# Fitting a helical minibinder to YjcQ

This site on the YjcQ protein asks a binder to cover exposed leucine, isoleucine and methionine side chains while accommodating the charged groups and backbone atoms around them. Burying nonpolar surface is generally favorable, but a polar group that loses its water needs a new partner. The site is mostly helical, with a loop bearing aromatic and acidic residues, and the binder is a helical protein of 66 residues.

Target sequence: MEEFKSIYKILAILHMSMDFEEWDKNLLSHESLNLSFPKWSRIMSMLLKEGYISGGEMIESVEGFYPRIKLIRPEITLKGLEYLEENSLMKEAIRLIQGDSNIVKWEEI

Starting binder sequence: SEIKRELKREFKKIMKKYAKLLSEDKREIFDNAFTLYMVQVSLLSSSEVERQLKRIEEEVKKLAKQ

Here is the predicted structure of the unmutated complex.
Amino acid sequence: MEEFKSIYKILAILHMSMDFEEWDKNLLSHESLNLSFPKWSRIMSMLLKEGYISGGEMIESVEGFYPRIKLIRPEITLKGLEYLEENSLMKEAIRLIQGDSNIVKWEEI
Amino acid sequence: SEIKRELKREFKKIMKKYAKLLSEDKREIFDNAFTLYMVQVSLLSSSEVERQLKRIEEEVKKLAKQ
């Protein structure tokens, strides 16, 4: 349940970063996302394997209890964008931050 | 920079100040907004972030009065 909130945050960060030539990749660190490193690594692995994000690689390990990954040039994919559209609360946050707040529109409903 | 760290802290103060006055969904929206604000702090000038912070606080105040 909480894992999906973290997934939407990752996708939203990458979505917003699409407008910029450079951005701070530490925003995707396990610390910034408030995740333990093993959980972060598992989530990133799932997103890469399932094609929600690209620009990362699996690191081969014979001793690990969880997958290790390296983010090289992480980007949101079309599949990731489609998935992000399913979260209305994240969409409203995006609109608020971009200056097209729907807070007034919520009141109209 | 130190100014940008201060701006991140100011957003958290706003969230904490108004959290009790907002519904759970509206609090989640502002938690998500904090995540996106962190992208802006990393990418925009300090003056642009300051203007954004003021705008966000005004939106939170409007929601809290309802």

All structures and outcomes here come from computation, not from measurement.

In the starting model, binder helix 2 lies against the target helices, with its L36 among the target's A12, M16, A93, I94 and I97. Binder helix 3 contributes hydrogen bonds to the target backbone at L96 and I97. Every replacement is in the binder, and each variant is compared with the reference, meaning the best design so far.

## E28M+Q52Y

Binder E28, in helix 2, rests against target L89, while binder Q52, in helix 3, hydrogen-bonds to the backbone of target I97. Replacing them with methionine and tyrosine is predicted to be severely damaging, and the starting design remains the reference.

The variant has no reliable modelled placement on the target. Loss of the glutamine's hydrogen bond is a plausible cause, but it cannot be separated from the change at position 28.

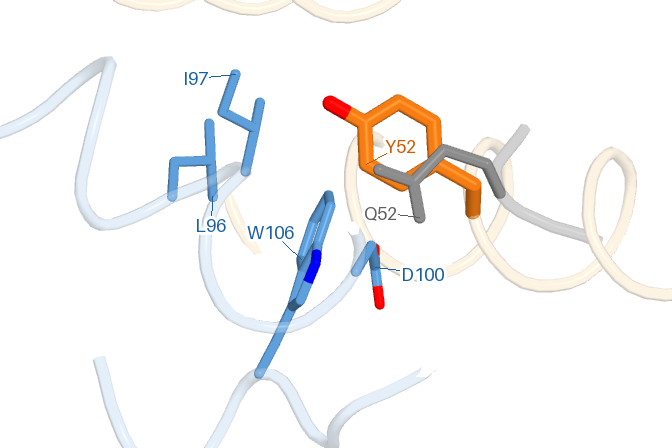
Q52Y is shown with target L96, I97, D100 and W106, with the old side chain in gray, the new one in orange and target residues in blue. Only one of the repeated predictions is pictured each time, with dashes for its possible hydrogen bonds; the text counts only contacts that most of the models share.

## E59Y+L63E

Neither E59 nor L63, both in binder helix 3, has a persistent contact with the target. Tyrosine at 59 together with glutamate at 63 is predicted to be tolerated, with no clear gain, so the pair is not carried forward.

The new tyrosine meets target L96 and the binder shifts. Binder A33 and L36 gain contacts with target L96 and I13, respectively, while binder R55 loses its hydrogen bond to the L96 backbone. These changes may roughly cancel.

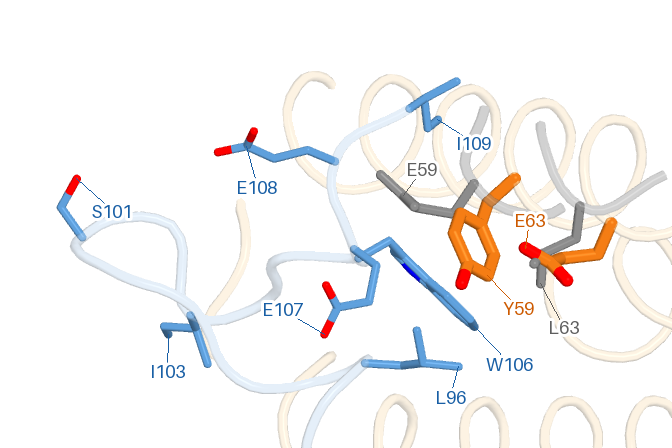
E59Y+L63E is shown with target residues including L96, S101, I103 and W106.

## E28D

This replacement keeps the charge of binder E28 but shortens the side chain that lies against target L89. The variant is expected to be a much weaker binder and is set aside.

No dependable complex emerges to explain the loss. Aspartate may offer the leucine too little hydrocarbon, and it also tends to favor a helix less than glutamate does. Negative charge alone appears insufficient here.

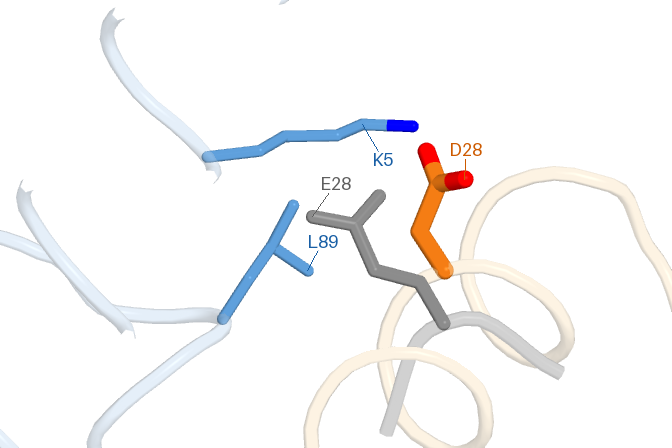
E28D is shown beside target K5 and L89.

## A33G+R55I

Binder A33 sets its methyl group against target I97, and binder R55 hydrogen-bonds to the backbone of target L96 and I97. Changing them to glycine and isoleucine is predicted to diminish binding sharply, and neither is kept.

The bound arrangement becomes uncertain. Glycine removes the methyl group and can loosen a helix, while the isoleucine side chain cannot donate hydrogen bonds. Either could account for the result.

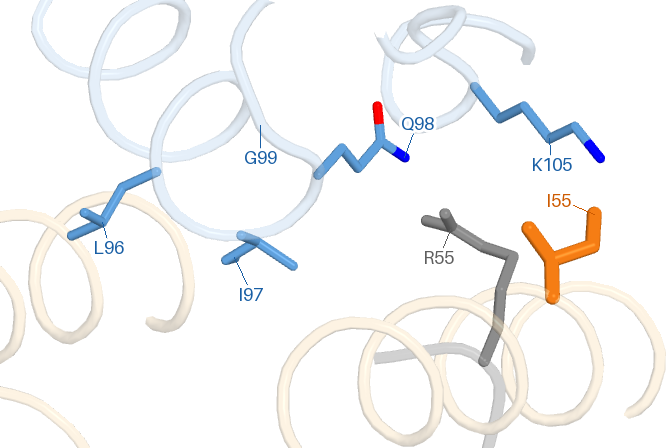
R55I is shown with target L96, I97, Q98, G99 and K105.

## Y37R+L43R

Arginine replaces two residues of binder helix 2: Y37, which only grazes target I97, and L43, which leans on F20 in the target loop. The variant is predicted to bind far worse, leaving the reference unchanged.

Its position on the target is unresolved. Long, charged side chains may be costly to bury beside these nonpolar residues, although the pair does not reveal which position is more sensitive.

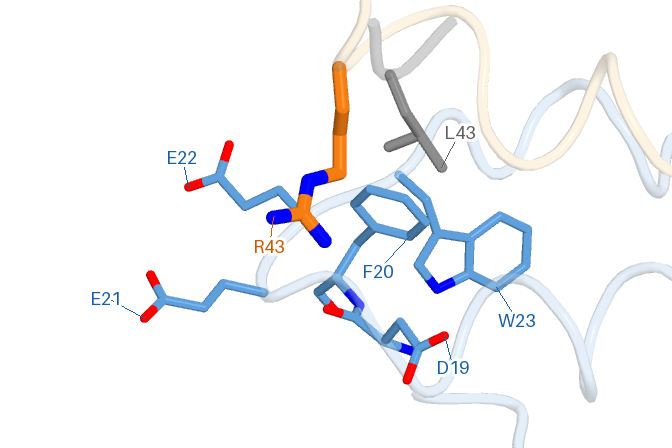
L43R is overlaid on the reference pose, with the target stretch from D19 to W23.

## L43F+Q52H

Phenylalanine takes over from binder L43 against target F20, and histidine replaces binder Q52, a hydrogen-bond partner of the target I97 backbone. The combination is predicted to diminish binding and is not retained.

F43 contacts target F20 and E22, and binder A33 gains target L96, but H52 makes no lasting contact. The missing hydrogen bond, the added bulk at the loop, or both may outweigh the extra packing.

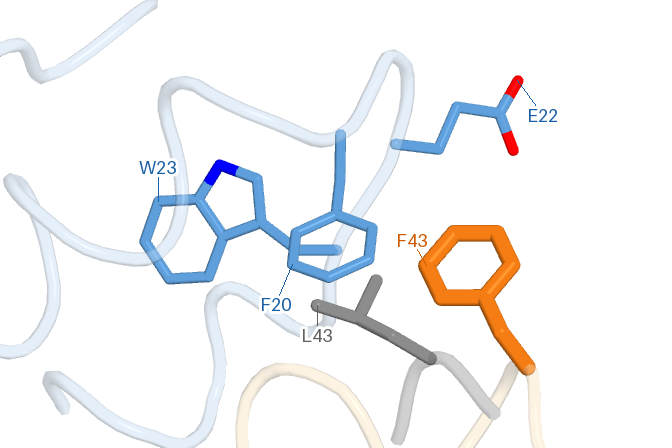
L43F is shown with target F20, E22 and W23.

## T35N

Binder T35, in helix 2, sits against target K9 and I13. Asparagine here is predicted to be highly damaging, so threonine stays.

There is no trustworthy pose from which to read new contacts. Threonine has a methyl group suited to isoleucine and to the hydrocarbon stem of lysine, and the more polar asparagine probably matches that surface poorly.

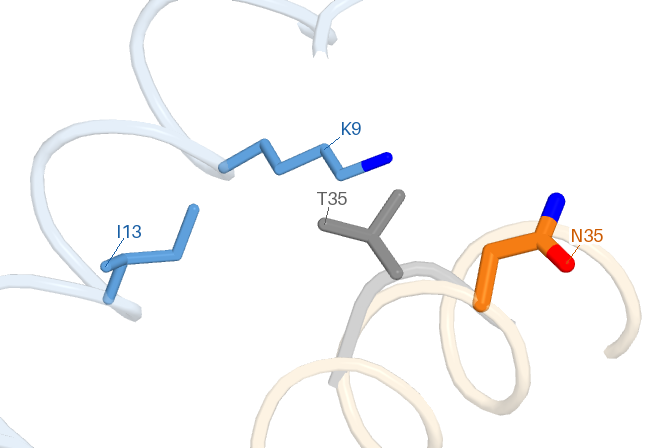
T35N is shown beside target K9 and I13.

## A33G+Q52E

Both replacements concern target I97, which binder A33 touches and whose backbone is hydrogen-bonded to binder Q52. With glycine and glutamate in their places, the variant is expected to be a far weaker binder and is dropped.

The prediction does not settle on a complex. Charged glutamate cannot donate a hydrogen bond as glutamine can, and glycine again removes a methyl group. Both variants containing A33G fare badly, which casts suspicion on it without isolating it.

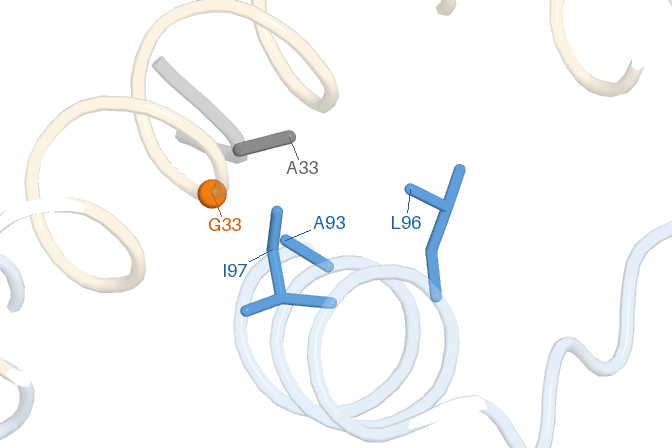
A33G is overlaid on the reference pose, with target A93, L96 and I97.

## E59I

Isoleucine replaces binder E59, which has no sustained target contact in the reference. This variant is predicted to bind much worse, and glutamate is kept.

No convincing pose results, and the original contacts do not explain the loss. Tyrosine is tolerated here alongside L63E, so this position does not always need a charge. Isoleucine's branching near the backbone may suit helix 3 poorly.

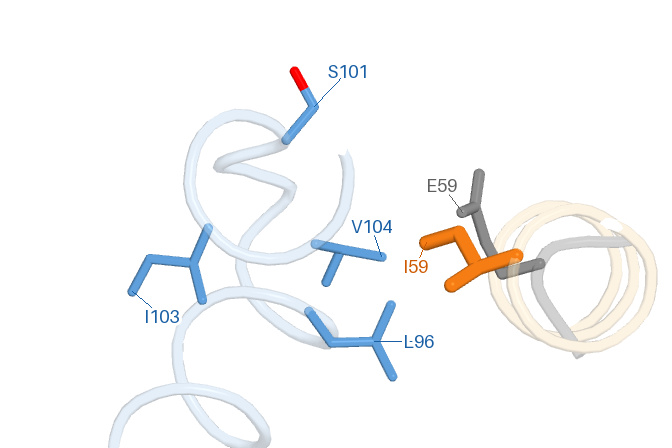
E59I is shown with target L96, S101, I103 and V104.

## R55Y

Binder R55, which hydrogen-bonds to the target backbone at L96 and I97, becomes tyrosine. The replacement is predicted to be damaging and is not adopted.

Y55 keeps a hydrogen bond to the L96 backbone and lies against target L96 and D100, but the bond to I97 is gone. Arginine's branched, positively charged tip probably serves the backbone carbonyls at this helix end better than a hydroxyl group does.

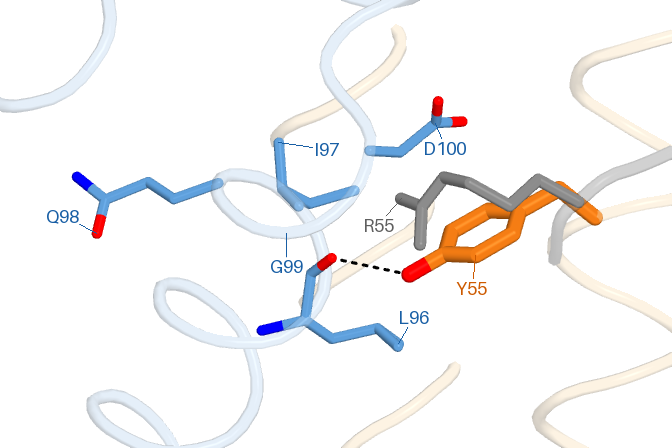
R55Y is shown with the target stretch from L96 to D100.

## D25L+Q40L

In binder helix 2, D25 touches target L89, while Q40 both rests on target I97 and hydrogen-bonds to its backbone. Leucine at both positions is predicted to diminish binding greatly, so the starting design is still the reference.

The variant cannot be placed with confidence. Leucine cannot reproduce the glutamine's hydrogen bond, and aspartate may help stabilize the beginning of helix 2. A nonpolar neighbor does not necessarily call for a nonpolar replacement.

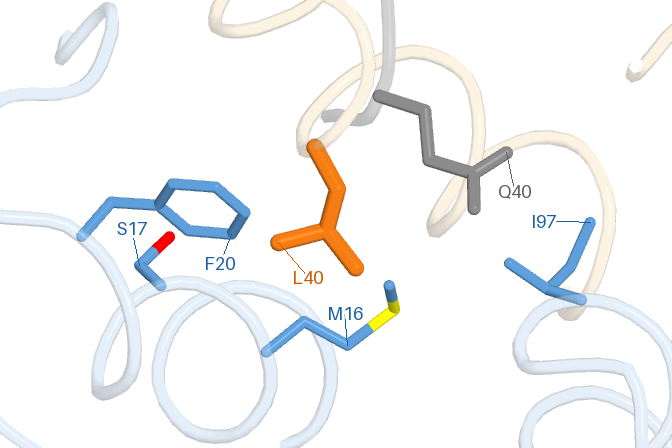
Q40L is overlaid on the reference pose, with target M16, S17, F20 and I97.

## L43A

Binder L43, in contact with target F20, is trimmed to alanine. This is predicted to boost binding substantially, and the variant becomes the reference.

A43 still touches F20. Binder S42 now meets target D24 and hydrogen-bonds to its backbone, and binder Q40 gains target M16, although binder T35 loses target K9. The smaller side chain probably lets this end of helix 2 settle against the loop. That reading also fits the poor results for the pairs containing arginine or phenylalanine at 43.

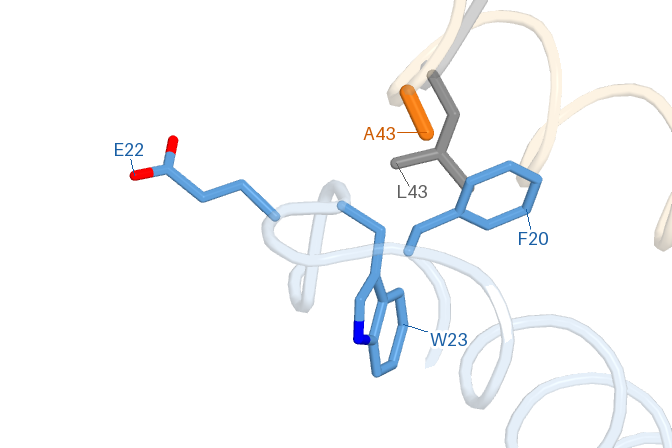
L43A is shown with target F20, E22 and W23.

## L44V

In the new reference, L44 in the binder loop after helix 2 also contacts target F20. With valine there, the variant is expected to be a weaker binder, so leucine remains.

V44 still reaches F20, binder K4 gains a salt bridge with target D24, and binder A43 gains target W23. These additions do not explain the decline. The shorter valine may simply cover the aromatic ring less well.

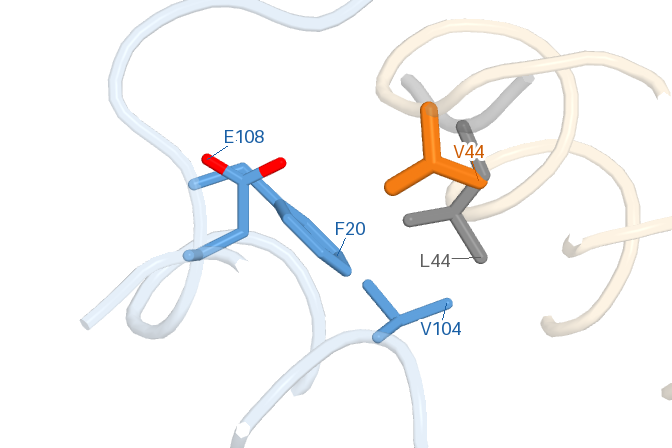
L44V is shown with target F20, V104 and E108.

## F30L+Y37F

Binder F30 and Y37, both in helix 2, make only glancing contact with target L96 and I97, respectively. Replacing them with leucine and phenylalanine is predicted to be advantageous, and both join L43A in the reference.

The new side chains remain at the margin of the interface, while binder T35 regains target K9. A subtle change in the packing of helix 2 could be responsible, but neither replacement can be credited alone.

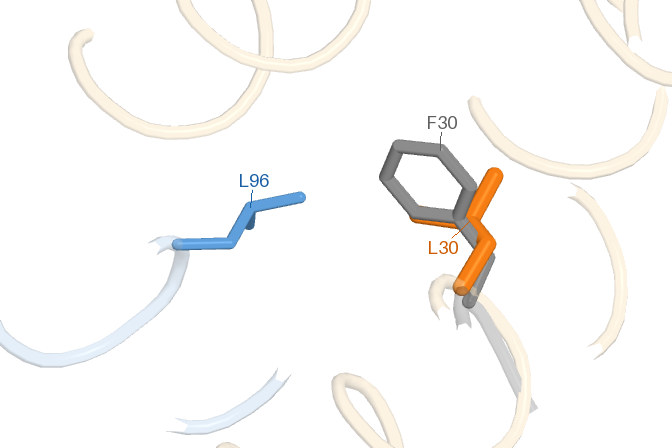
F30L is shown beside target L96.

## I29Y+E59L

Binder I29 nestles among target L89, E92 and A93, and in this reference binder E59 touches target L96. Tyrosine at 29 with leucine at 59 is predicted to be strongly damaging, and the pair is discarded.

L59 keeps the L96 contact, but Y29 retains only E92. The binder shifts: its D25 and E28 leave target L89, and its S42 leaves target W23. Salt bridges form from binder K4 to target D24 and from binder E28 to target K5, apparently without compensating. The tyrosine may be too large for isoleucine's niche, though E59L could also contribute.

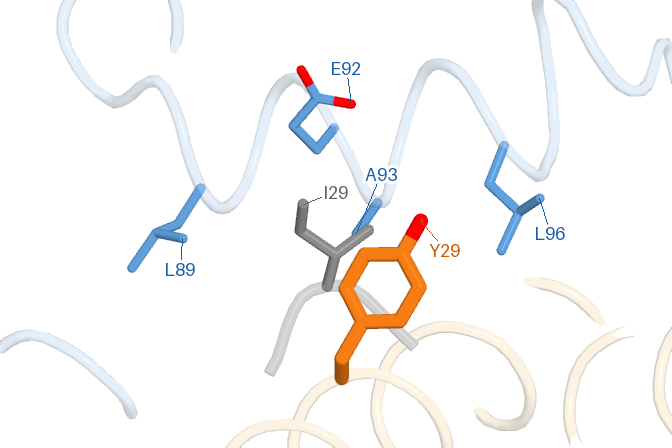
I29Y is shown with target L89, E92, A93 and L96.

## F37W

Binder F37, which just brushes target I97, is enlarged to tryptophan. The replacement is predicted to be tolerated, with binding about unchanged, and the reference keeps phenylalanine.

W37 makes fuller contact with I97, and binder V39 gains target W23. However, binder L36 loses its contact with I97 and binder Q52 loses its hydrogen bond there. The larger ring seems to exchange existing interactions for others of similar value.

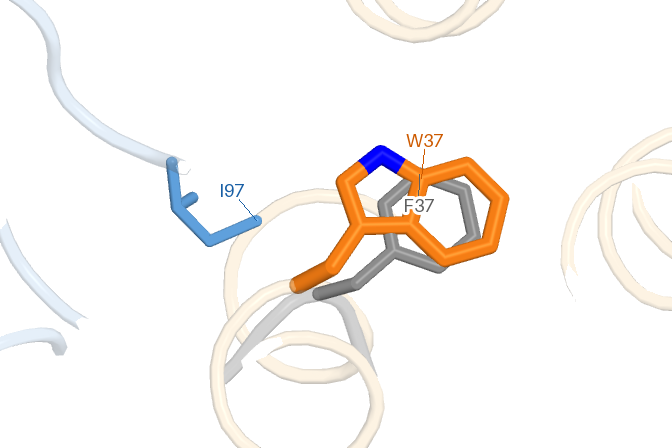
F37W is shown beside target I97.

## F30L+Y37F+L43A and what the target favors

The best design overall carries F30L+Y37F+L43A. It is predicted to bind far better than the starting design, and its interface is modelled with confidence.

Final binder sequence: SEIKRELKREFKKIMKKYAKLLSEDKREILDNAFTLFMVQVSALSSSEVERQLKRIEEEVKKLAKQ

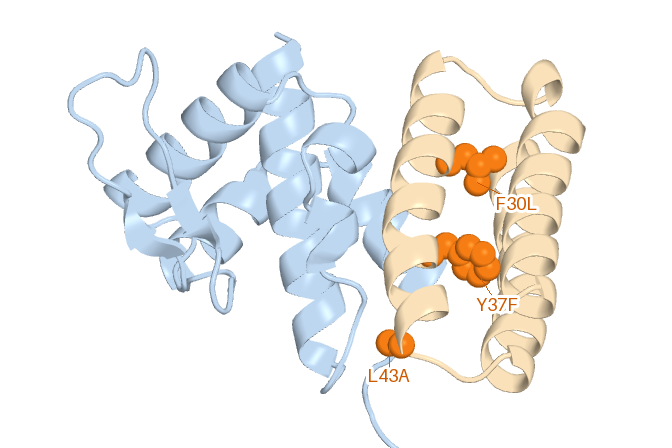
The final complex is shown with the target in pale blue, the binder in pale orange and the side chains that differ from the start as orange spheres.

The predictions favor a helix with a closely fitted, largely nonpolar face. Binder L36 and V39, neither of which is varied, cover the patch around target I13, M16 and I97. Around them, the preferred binder residues are an aliphatic I29, a small A33, a methyl-bearing T35 and glutamate over aspartate at 28. At target F20, the models favor alanine at binder position 43 and leucine at 44, with binder S42 reaching the backbone of target D24. Leucine at 30 and phenylalanine at 37 are favored as a pair.

Near target L96 and I97, the predictions favor keeping the binder's hydrogen-bond donors. The evidence is most direct for R55, since Q40 and Q52 change only in pairs, and the Q52 bond is lost without net cost in F37W.

The same predictions argue against asparagine at 35, isoleucine at 59 and bulk at 43, and more tentatively against glycine at 33 or a large ring at 29. Added contacts and salt bridges do not reliably improve predicted binding here, and the largest gain comes from making a side chain smaller.